# Reviewing a nanobody against a bacterial HPt domain

The target is an HPt domain-containing protein from Gammaproteobacteria, possibly one domain of a longer chain: MRTFDLTAALGDRANQPEISRLLVAQLMTSNNEDTRKLRRAQEREQTQELNELAHRLAGMASLIHAHAVERACHQLEIACGESSVRKLADAVDDLVTALGELQCELHDWMTMTAPQGTAKS

The starting binder is a 113-residue nanobody (VHH): QVQLVESGGGLVQPGRSLRLSCAASGYTFPSKERAWYRQAPGKQRELVASIYFFDNTDYADSVKGRFTISRDNGKNTVYLQMNSLKPEDTAVYYCNVWRNRYWGQGTQVTVSS

The predicted pose of the binder on its target:
């Protein structure tokens, strides 16, 4: 069972491979960029940026029912409101881990649904 | 138990290249960050390069364009190709599988005339 649900985001259009593959490609690109942004914000001690990233990522995760990412986002928002550098770092680590697991599943989905095409040189 | 072994360090002249390797044993972490850090004498350890799943990479400004991080998941190994080395790159280089959790013992890189 996958940790995301394209039908939740696309409804009946999830049955259209071109649309589903476009969404997954956009998610993979965006999630890669957000992983880099999270680590940069953590390194620069930019707690407000971490909170804003967590909020936006929670919205994406909710749309596709990526519950592990959504939970990690909420925990990061909570940690941003606290004074503990250690708790904040742990929350960022957990979110990056959850994003990495989602990226693996999105990649596997793209591989499994790839068109059987002619090889290109 | 995860173990990390760095190799490939040495003494080189400015402008030369080195390739560092970090072999991991015990467990494969395809979705985990792998990274290179360095620490010069008397300085704090600093992030040099990170690689996430599917070649998602990031670099410190001081090495961007000169260093390239890569990995071979089949060999459970991460690499750092260091081109156009400068004296300020002199440091002990450490690999990391998960930020602040798994570290190697380090390999010395010395760039000197």
């Amino acid at each position: 069972m996958r940790t995301f649900d394209l039908t939740a985001a696309l409804g009946d259009r999830a049955n259209q491979p071109e649309i589903s593959r476009l969404l997954v490609a956009q998610l993979m690109t965006s999630n890669n960029e957000d992983t880099r942004k999270l680590r940069r914000a953590q390194e620069r001690e930019q707690t407000q940026e971490l909170n804003e990233l967590a909020h936006r990522l929670a919205g994406m995760a909710s749309l596709i029912h990526a519950h592990a990412v959504e939970r990690a986002c909420h925990q990061l928002e909570i940690a941003c409101g606290e004074s503990s550098v250690r708790k904040l770092a742990d929350a960022v680590d957990d979110l990056v881990t959850a994003l990495g697991e989602l990226q693996c599943e999105l990649h596997d989905w793209m591989t499994m649904t790839a068109p059987q095409g002619t090889a290109k040189s | 138990q995860v173990q990390l072994v760095e190799s490939g360090g040495g003494l080189v002249q400015p402008g030369r290249s080195l390739r560092l390797s970090c072999a991991a044993s015990g467990y494969t972490f395809p979705s985990k960050e792998r990274a290179w850090y360095r620490q010069a004498p008397g300085k704090q350890r600093e992030l040099v390069a990170s690689i996430y799943f599917f070649d998602n990479t990031d670099y410190a400004d001081s090495v961007k364009g000169r260093f390239t991080i890569s990995r071979d998941n089949g060999k459970n190994t991460v690499y750092l190709q260091m081109n156009s080395l400068k004296p300020e790159d002199t440091a002990v280089y450490y690999c990391n599988v998960w930020r602040n959790r798994y570290w190697g013992q380090g390999t010395q890189v010395t760039v000197s005339s």

The site is a helical surface. Target R36, R39 and R40 form a basic cluster beside E43, while target D90, D93 and D94 form an acidic patch leading toward V96, G100, Q103, C104 and H107. The starting binder engages the site mainly through CDR2, with salt bridges from its E33, D58 and R99.

Nothing here has been measured: all structures and binding effects come from a model. Numbering runs sequentially along each chain, without an antibody scheme. Each variant is compared with the reference, the best design up to that point, and mutations are always in the binder.

## 1. Position 53

Changing F to P at position 53 is predicted to be harmless, with no clear gain. The phenylalanine in this CDR2 position rests against target C104, whereas proline makes no lasting contact. Binder Y52 picks up target V96, which may compensate. The starting design remains the reference.

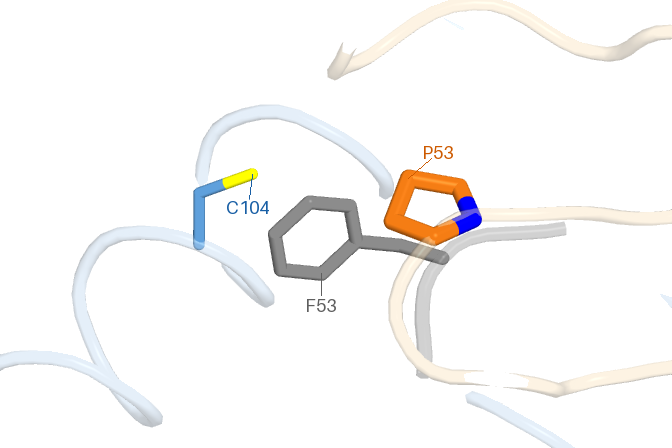
F to P at position 53 near target C104, with the old side chain gray, the new one orange and target residues blue. The close-ups each come from a single predicted structure, whose polar contacts are dashed; the text goes by what most predictions agree on, which may be fewer bonds.

## 2. Position 54

The mutation F to L at position 54 is expected to reduce affinity. The original ring lies against target M28, Q103 and H107. A smaller side chain might cover that surface less well in this background, but the model cannot place the variant reliably, and it is dropped.

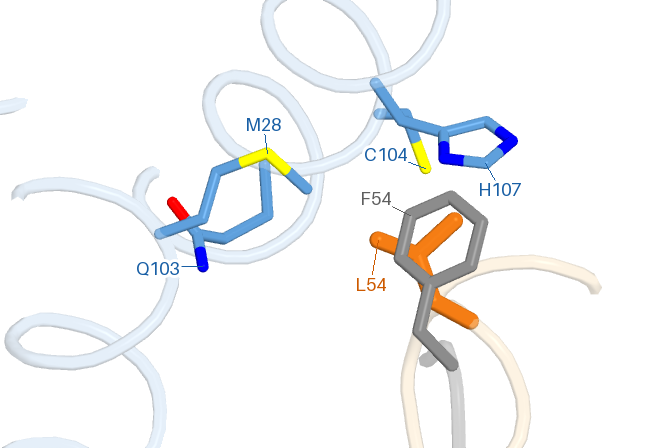
F to L at position 54, with target M28, Q103, C104 and H107.

## 3. Positions 31, 52 and 54

Together, S to N at position 31, Y to F at position 52 and F to L at position 54 are expected to enhance affinity greatly. Binder residue 31, in CDR1, only grazes target C104 in either form. Without its hydroxyl, binder F52 keeps target T35 and R36 but leaves R39, while binder L54 sits against target Q103, C104 and H107. New hydrogen bonds link binder Y37 to target E43 and the binder T57 backbone to target R36.

Leucine fares differently here than alone, so its neighbours appear to matter, though no single mutation can take the credit. All three enter the reference.

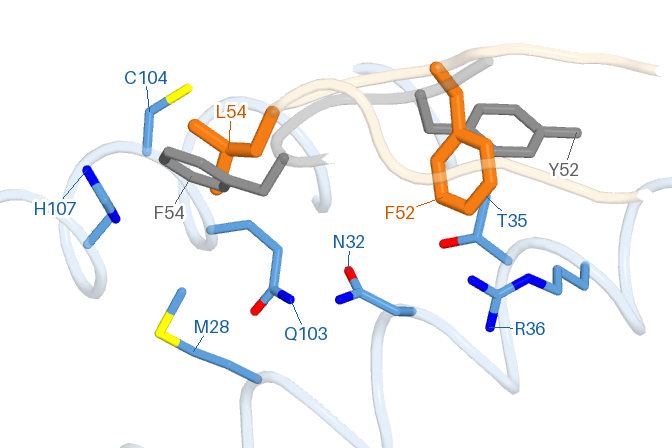
Y to F at position 52 and F to L at position 54, with target T35, R36, Q103, C104 and H107.

## 4. Position 54

With L to F at position 54, the predicted effect is strongly negative. The restored ring reaches the same target residues, Q103, C104 and H107, but binder F53 loses target T35 and L99. The extra bulk may disturb the loop's fit now that positions 31 and 52 have changed. Leucine stays.

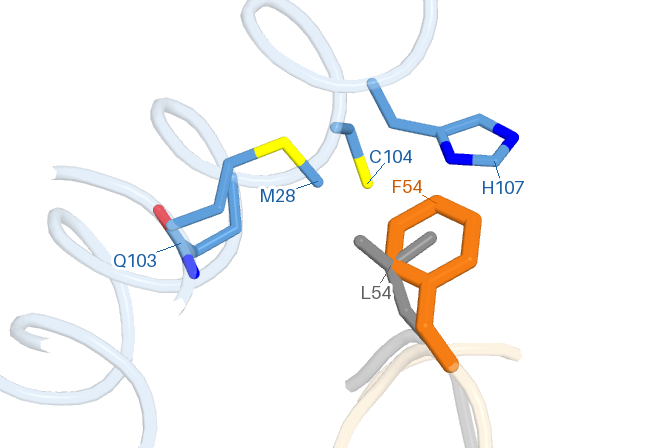
L to F at position 54, with target M28, Q103, C104 and H107.

## 5. Positions 32 and 57

Combining K to Q at position 32 with T to W at position 57 comes out far behind in the prediction. Binder residue 32 has no stable partner before or after. Tryptophan loses the backbone hydrogen bond to target R36, and binder F53 again leaves target T35 and L99. Loop distortion is plausible, but the two mutations cannot be separated. Neither is kept.

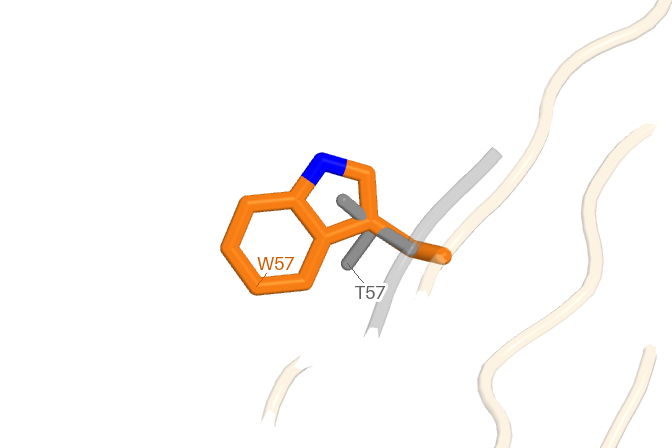
T to W at position 57, with no target residue near enough to draw.

## 6. Positions 56, 58 and 99

A variant with N to D at position 56, D to N at position 58 and R to P at position 99 is predicted to be very harmful. In the reference, binder N56 hydrogen-bonds to target N32, and binder D58 and R99 form salt bridges with target R40 and E43. Removing both bridging charges is a likely cost, although the modelled complex is too uncertain to confirm it. The reference stands.

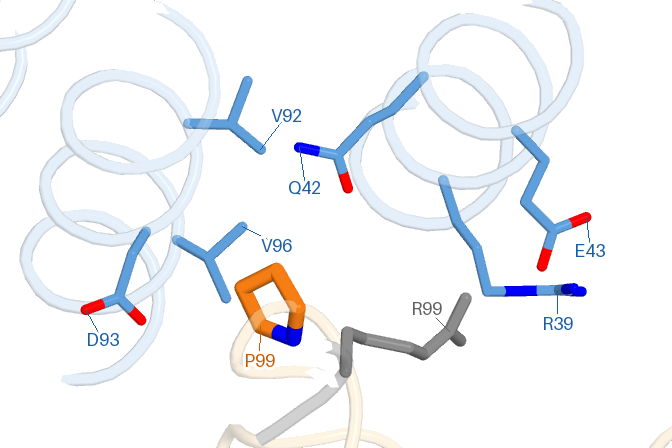
R to P at position 99, with target R39, Q42, E43 and D93.

## 7. Positions 29 and 98

Pairing F to I at position 29 with W to R at position 98 comes out ahead in the prediction. Binder residue 29 makes no persistent contact either way. In CDR3, tryptophan only skims the target, whereas arginine takes over the salt bridge to target E43, despite lying near the positive R39. Binder R99 moves to target D93, D94 and T97.

Reaching both acidic areas may explain the gain, though neither mutation is tested alone. Both are carried forward.

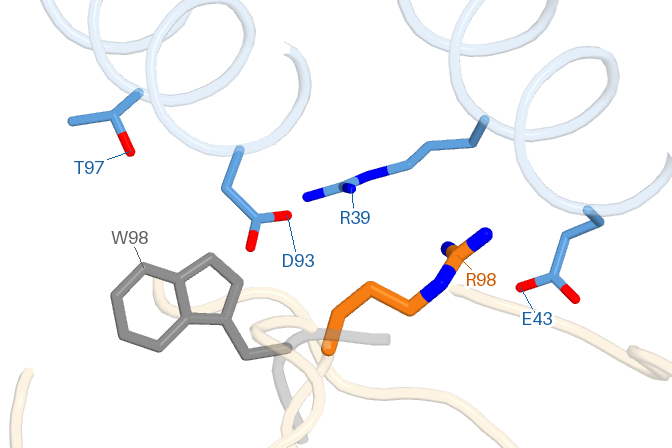
W to R at position 98, with target R39, E43, D93 and T97.

## 8. Position 53

On its own, F to N at position 53 is expected to reduce affinity sharply. The ring covers target T35, L99, G100 and Q103. Asparagine keeps Q103 and hydrogen-bonds to target N32 and T35, but binder L54 loses Q103. Because an amide gives up water to make such bonds, it may be a poor trade on this partly nonpolar surface. The mutation is set aside.

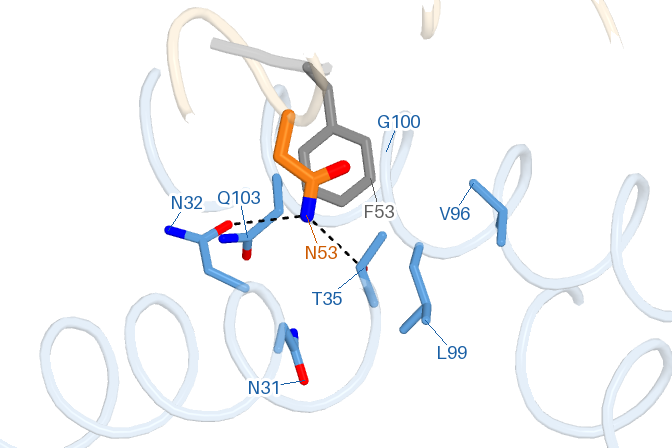
F to N at position 53, with target N32, T35, L99, G100 and Q103.

## 9. Positions 54 and 99

The predicted effect of L to Q at position 54 with R to N at position 99 is negative. Glutamine hydrogen-bonds to the target Q103 backbone but gives up C104 and H107. The shorter, neutral asparagine loses the salt bridges to target D93 and D94 and the hydrogen bond to T97. Either loss could be responsible, and the reference is unchanged.

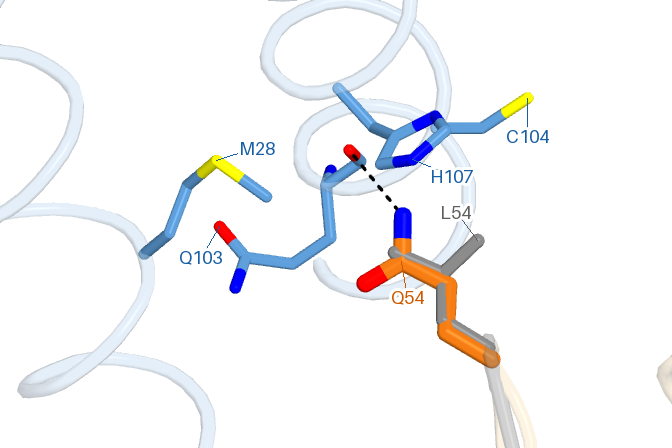
L to Q at position 54, with target M28, Q103, C104 and H107.

## 10. Position 58

Changing D to T at position 58 is predicted to be very harmful. Aspartate lies against target R36 and pairs with R40, a charge match that threonine cannot supply. No dependable structure emerges, but this single mutation suggests that the basic cluster needs an acidic partner here. Aspartate stays.

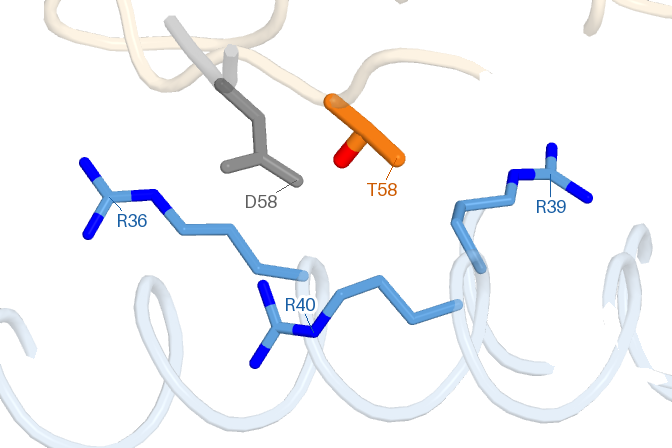
D to T at position 58, with target R36, R39 and R40.

## 11. Positions 53, 98 and 99

Combined, F to N at position 53, R to E at position 98 and R to N at position 99 come out far behind in the prediction. The binding geometry is unresolved. The variant repeats an unfavorable mutation and removes the arginines that pair with target E43, D93 and D94, where glutamate could be repelled. It is dropped.

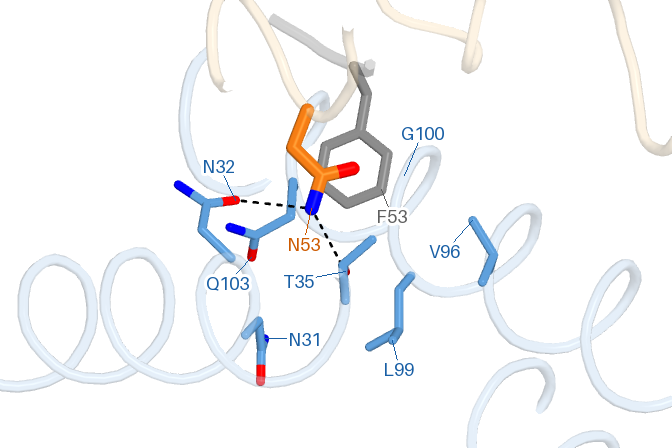
F to N at position 53, with target N32, T35, L99, G100 and Q103.

## 12. Positions 53 and 56

With F to N at position 53 and N to Y at position 56, the predicted effect is strongly negative. Binder N53 hydrogen-bonds to the target G100 backbone and touches C104, leaving T35, L99 and Q103. Tyrosine still meets target N32 but loses the hydrogen bond. Since the first mutation is unfavorable alone, tyrosine's share is unclear. Neither is retained.

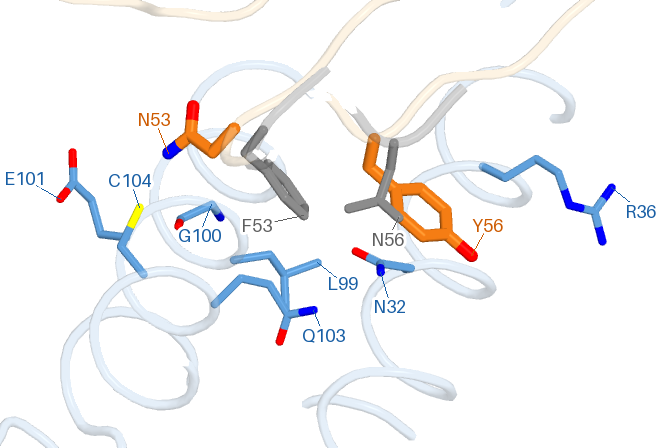
F to N at position 53 and N to Y at position 56, with target N32, R36, G100 and C104.

## 13. Positions 52, 53 and 101

The set of F to K at position 52, F to L at position 53 and R to K at position 101 is expected to reduce affinity greatly. The model finds no convincing arrangement. Lysine would replace a ring beside target T35 and R36 with a positive charge, inviting repulsion. Leucine shrinks the adjacent side chain, while binder R101 only brushes target D90 to begin with. The reference holds.

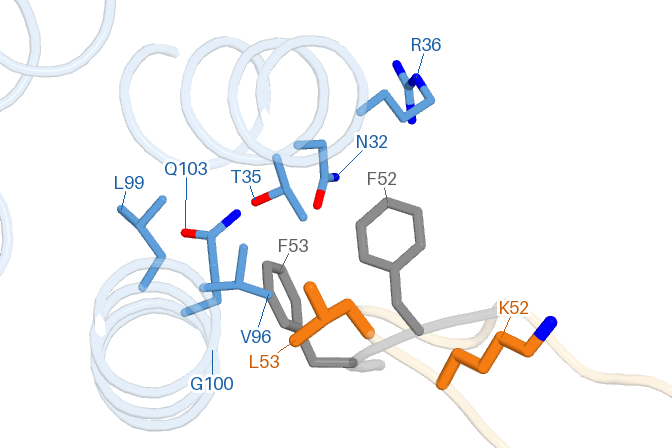
F to K at position 52 and F to L at position 53, with target T35, R36, L99 and G100.

## 14. Positions 33 and 52

Making E to K at position 33 alongside F to Y at position 52 is predicted to be very harmful. The first turns the salt-bridge partner of target R39 into a like charge, and the second returns a hydroxyl near target T35 and R36. Repulsion is a reasonable guess, but there is no trustworthy structure to check. Both are discarded.

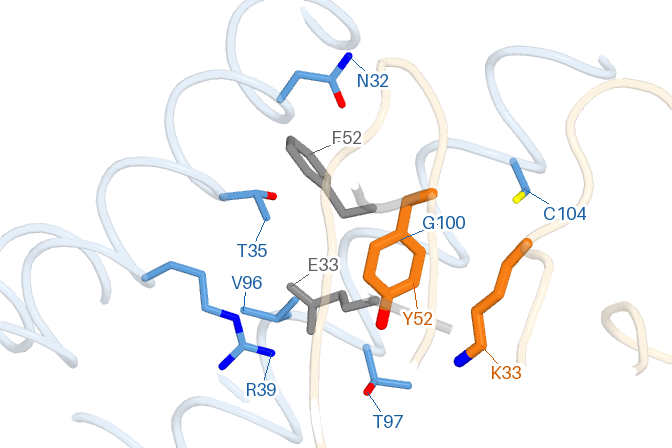
E to K at position 33 and F to Y at position 52, with target T35, R39 and V96.

## 15. Positions 57 and 99

A variant carrying T to D at position 57 and R to K at position 99 comes out far behind in the prediction. The binder shifts, and its residue 57 loses the backbone hydrogen bond to target R36. Lysine pairs with target E43 in place of D93 and D94, holding D93 through its backbone. Conserving charge does not conserve these contacts, though either mutation could drive the move. The reference is retained.

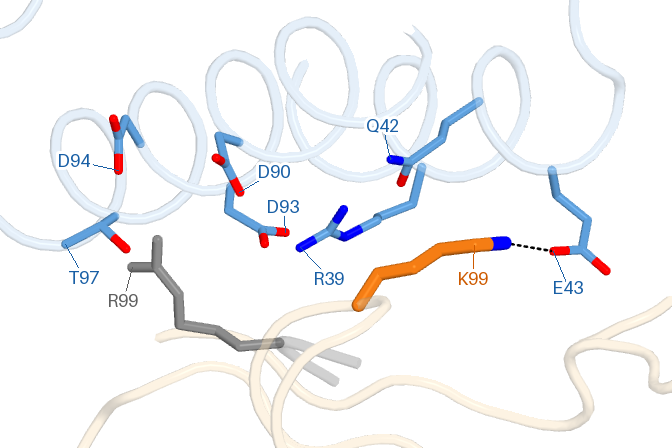
R to K at position 99, with target E43, D93, D94 and T97.

## 16. Positions 53, 58 and 101

For F to N at position 53, D to N at position 58 and R to K at position 101, the predicted effect is negative. Binder N53 again hydrogen-bonds to target N32 and T35, binder N58 loses the salt bridge to target R40, and binder K101 finds no steady partner. The contacts do not explain why the penalty is milder than for binder N53 alone. None is kept.

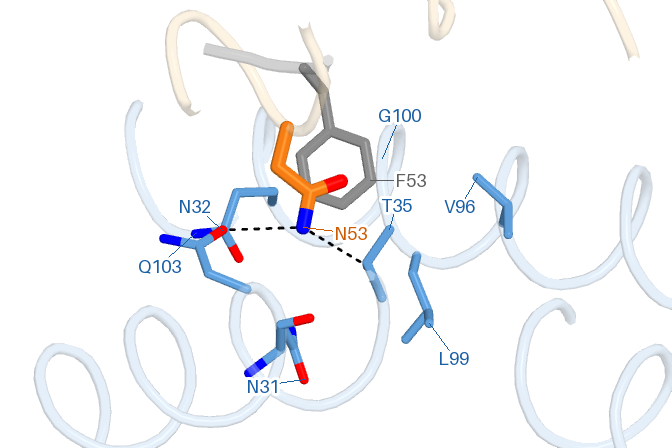
F to N at position 53, with target N32, T35, L99, G100 and Q103.

## 17. Position 53

In the current reference, F to P at position 53 is predicted to be helpful. Proline gives up target T35, L99 and Q103 and nestles against G100, where the absent side chain leaves room for a close approach. The binder shifts: its framework residue L47 replaces Y37 at target E43, and its F52 gains target R39.

A compact, rigid residue may let the loop settle better. The same mutation makes no predicted difference in the starting design, so the benefit seems to depend on context. This variant becomes the reference.

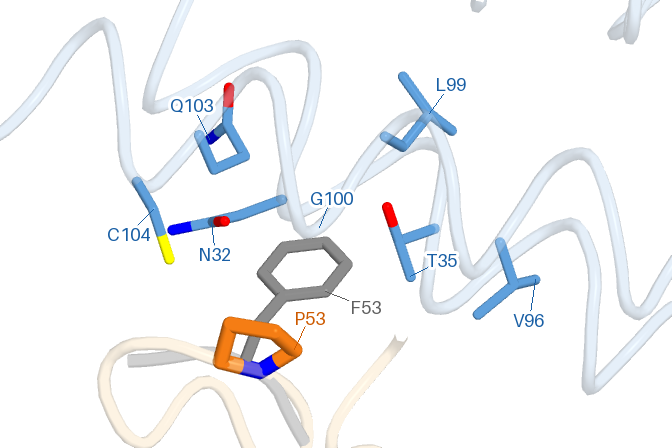
F to P at position 53, with target T35, L99, G100 and Q103.

## 18. Positions 52, 54 and 98

Together, F to Y at position 52, L to F at position 54 and R to G at position 98 are expected to reduce affinity substantially. Tyrosine loses target R36, while phenylalanine adds target C104. In the reference, binder R98 now pairs with target D93 and D94 and hydrogen-bonds to T97. Glycine forfeits all of this, and binder R99 and N100 lose hydrogen bonds to the acidic patch. CDR3 probably loses its anchor, though the other mutations may contribute. The reference stays.

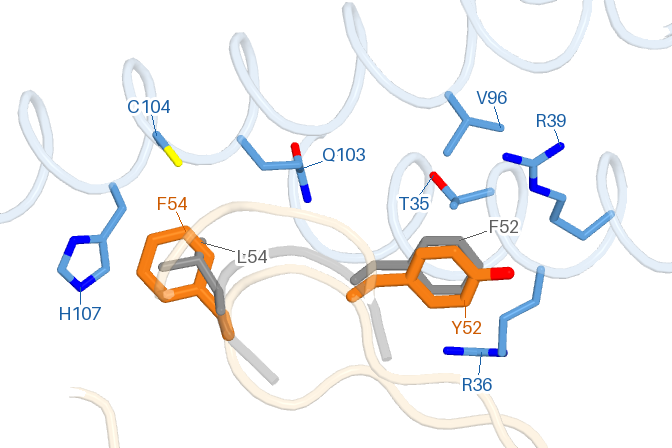
F to Y at position 52 and L to F at position 54, with target T35, R36, Q103, C104 and H107.

## The final design and what the target favors

The best design overall is variant 17: QVQLVESGGGLVQPGRSLRLSCAASGYTIPNKERAWYRQAPGKQRELVASIFPLDNTDYADSVKGRFTISRDNGKNTVYLQMNSLKPEDTAVYYCNVRRNRYWGQGTQVTVSS

It carries I29, N31, F52, P53, L54 and R98, comes out far ahead of the start in the prediction, and has a confidently modelled interface.

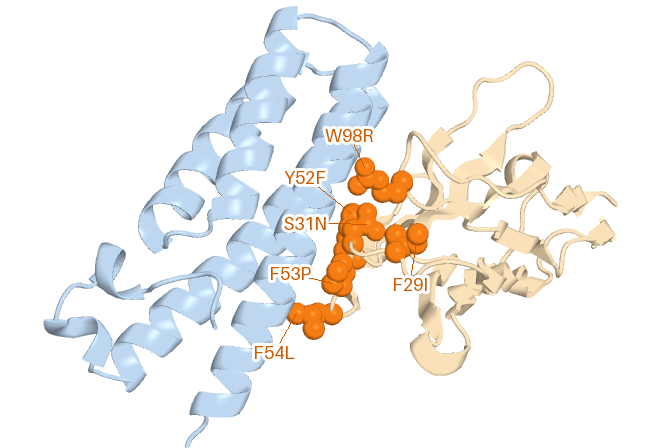
The final complex, with the target pale blue, the binder pale orange and side chains changed from the start as orange spheres.

The predictions favor a nonpolar CDR2 tip: binder F52 across target T35, R36, R39 and V96, compact P53 against target G100, and L54 beside target Q103 and H107. These choices appear to depend on one another. Nearby, binder N56 supplies an amide for hydrogen bonds to target N32 and R36.

They also favor matched charges. Acidic binder residues 33 and 58 answer target R39 and R40, while arginine at binder position 98 meets target D93 and D94, supported by hydrogen bonds from binder R99 and N100.

The clearest things to avoid, each predicted to be harmful alone, are asparagine at position 53, threonine in place of D58, and phenylalanine at position 54 once N31 and F52 are present. Combined mutations give weaker grounds for avoiding positive charge at binder positions 33 and 52, replacement of T57, and loss of the arginines at 98 and 99.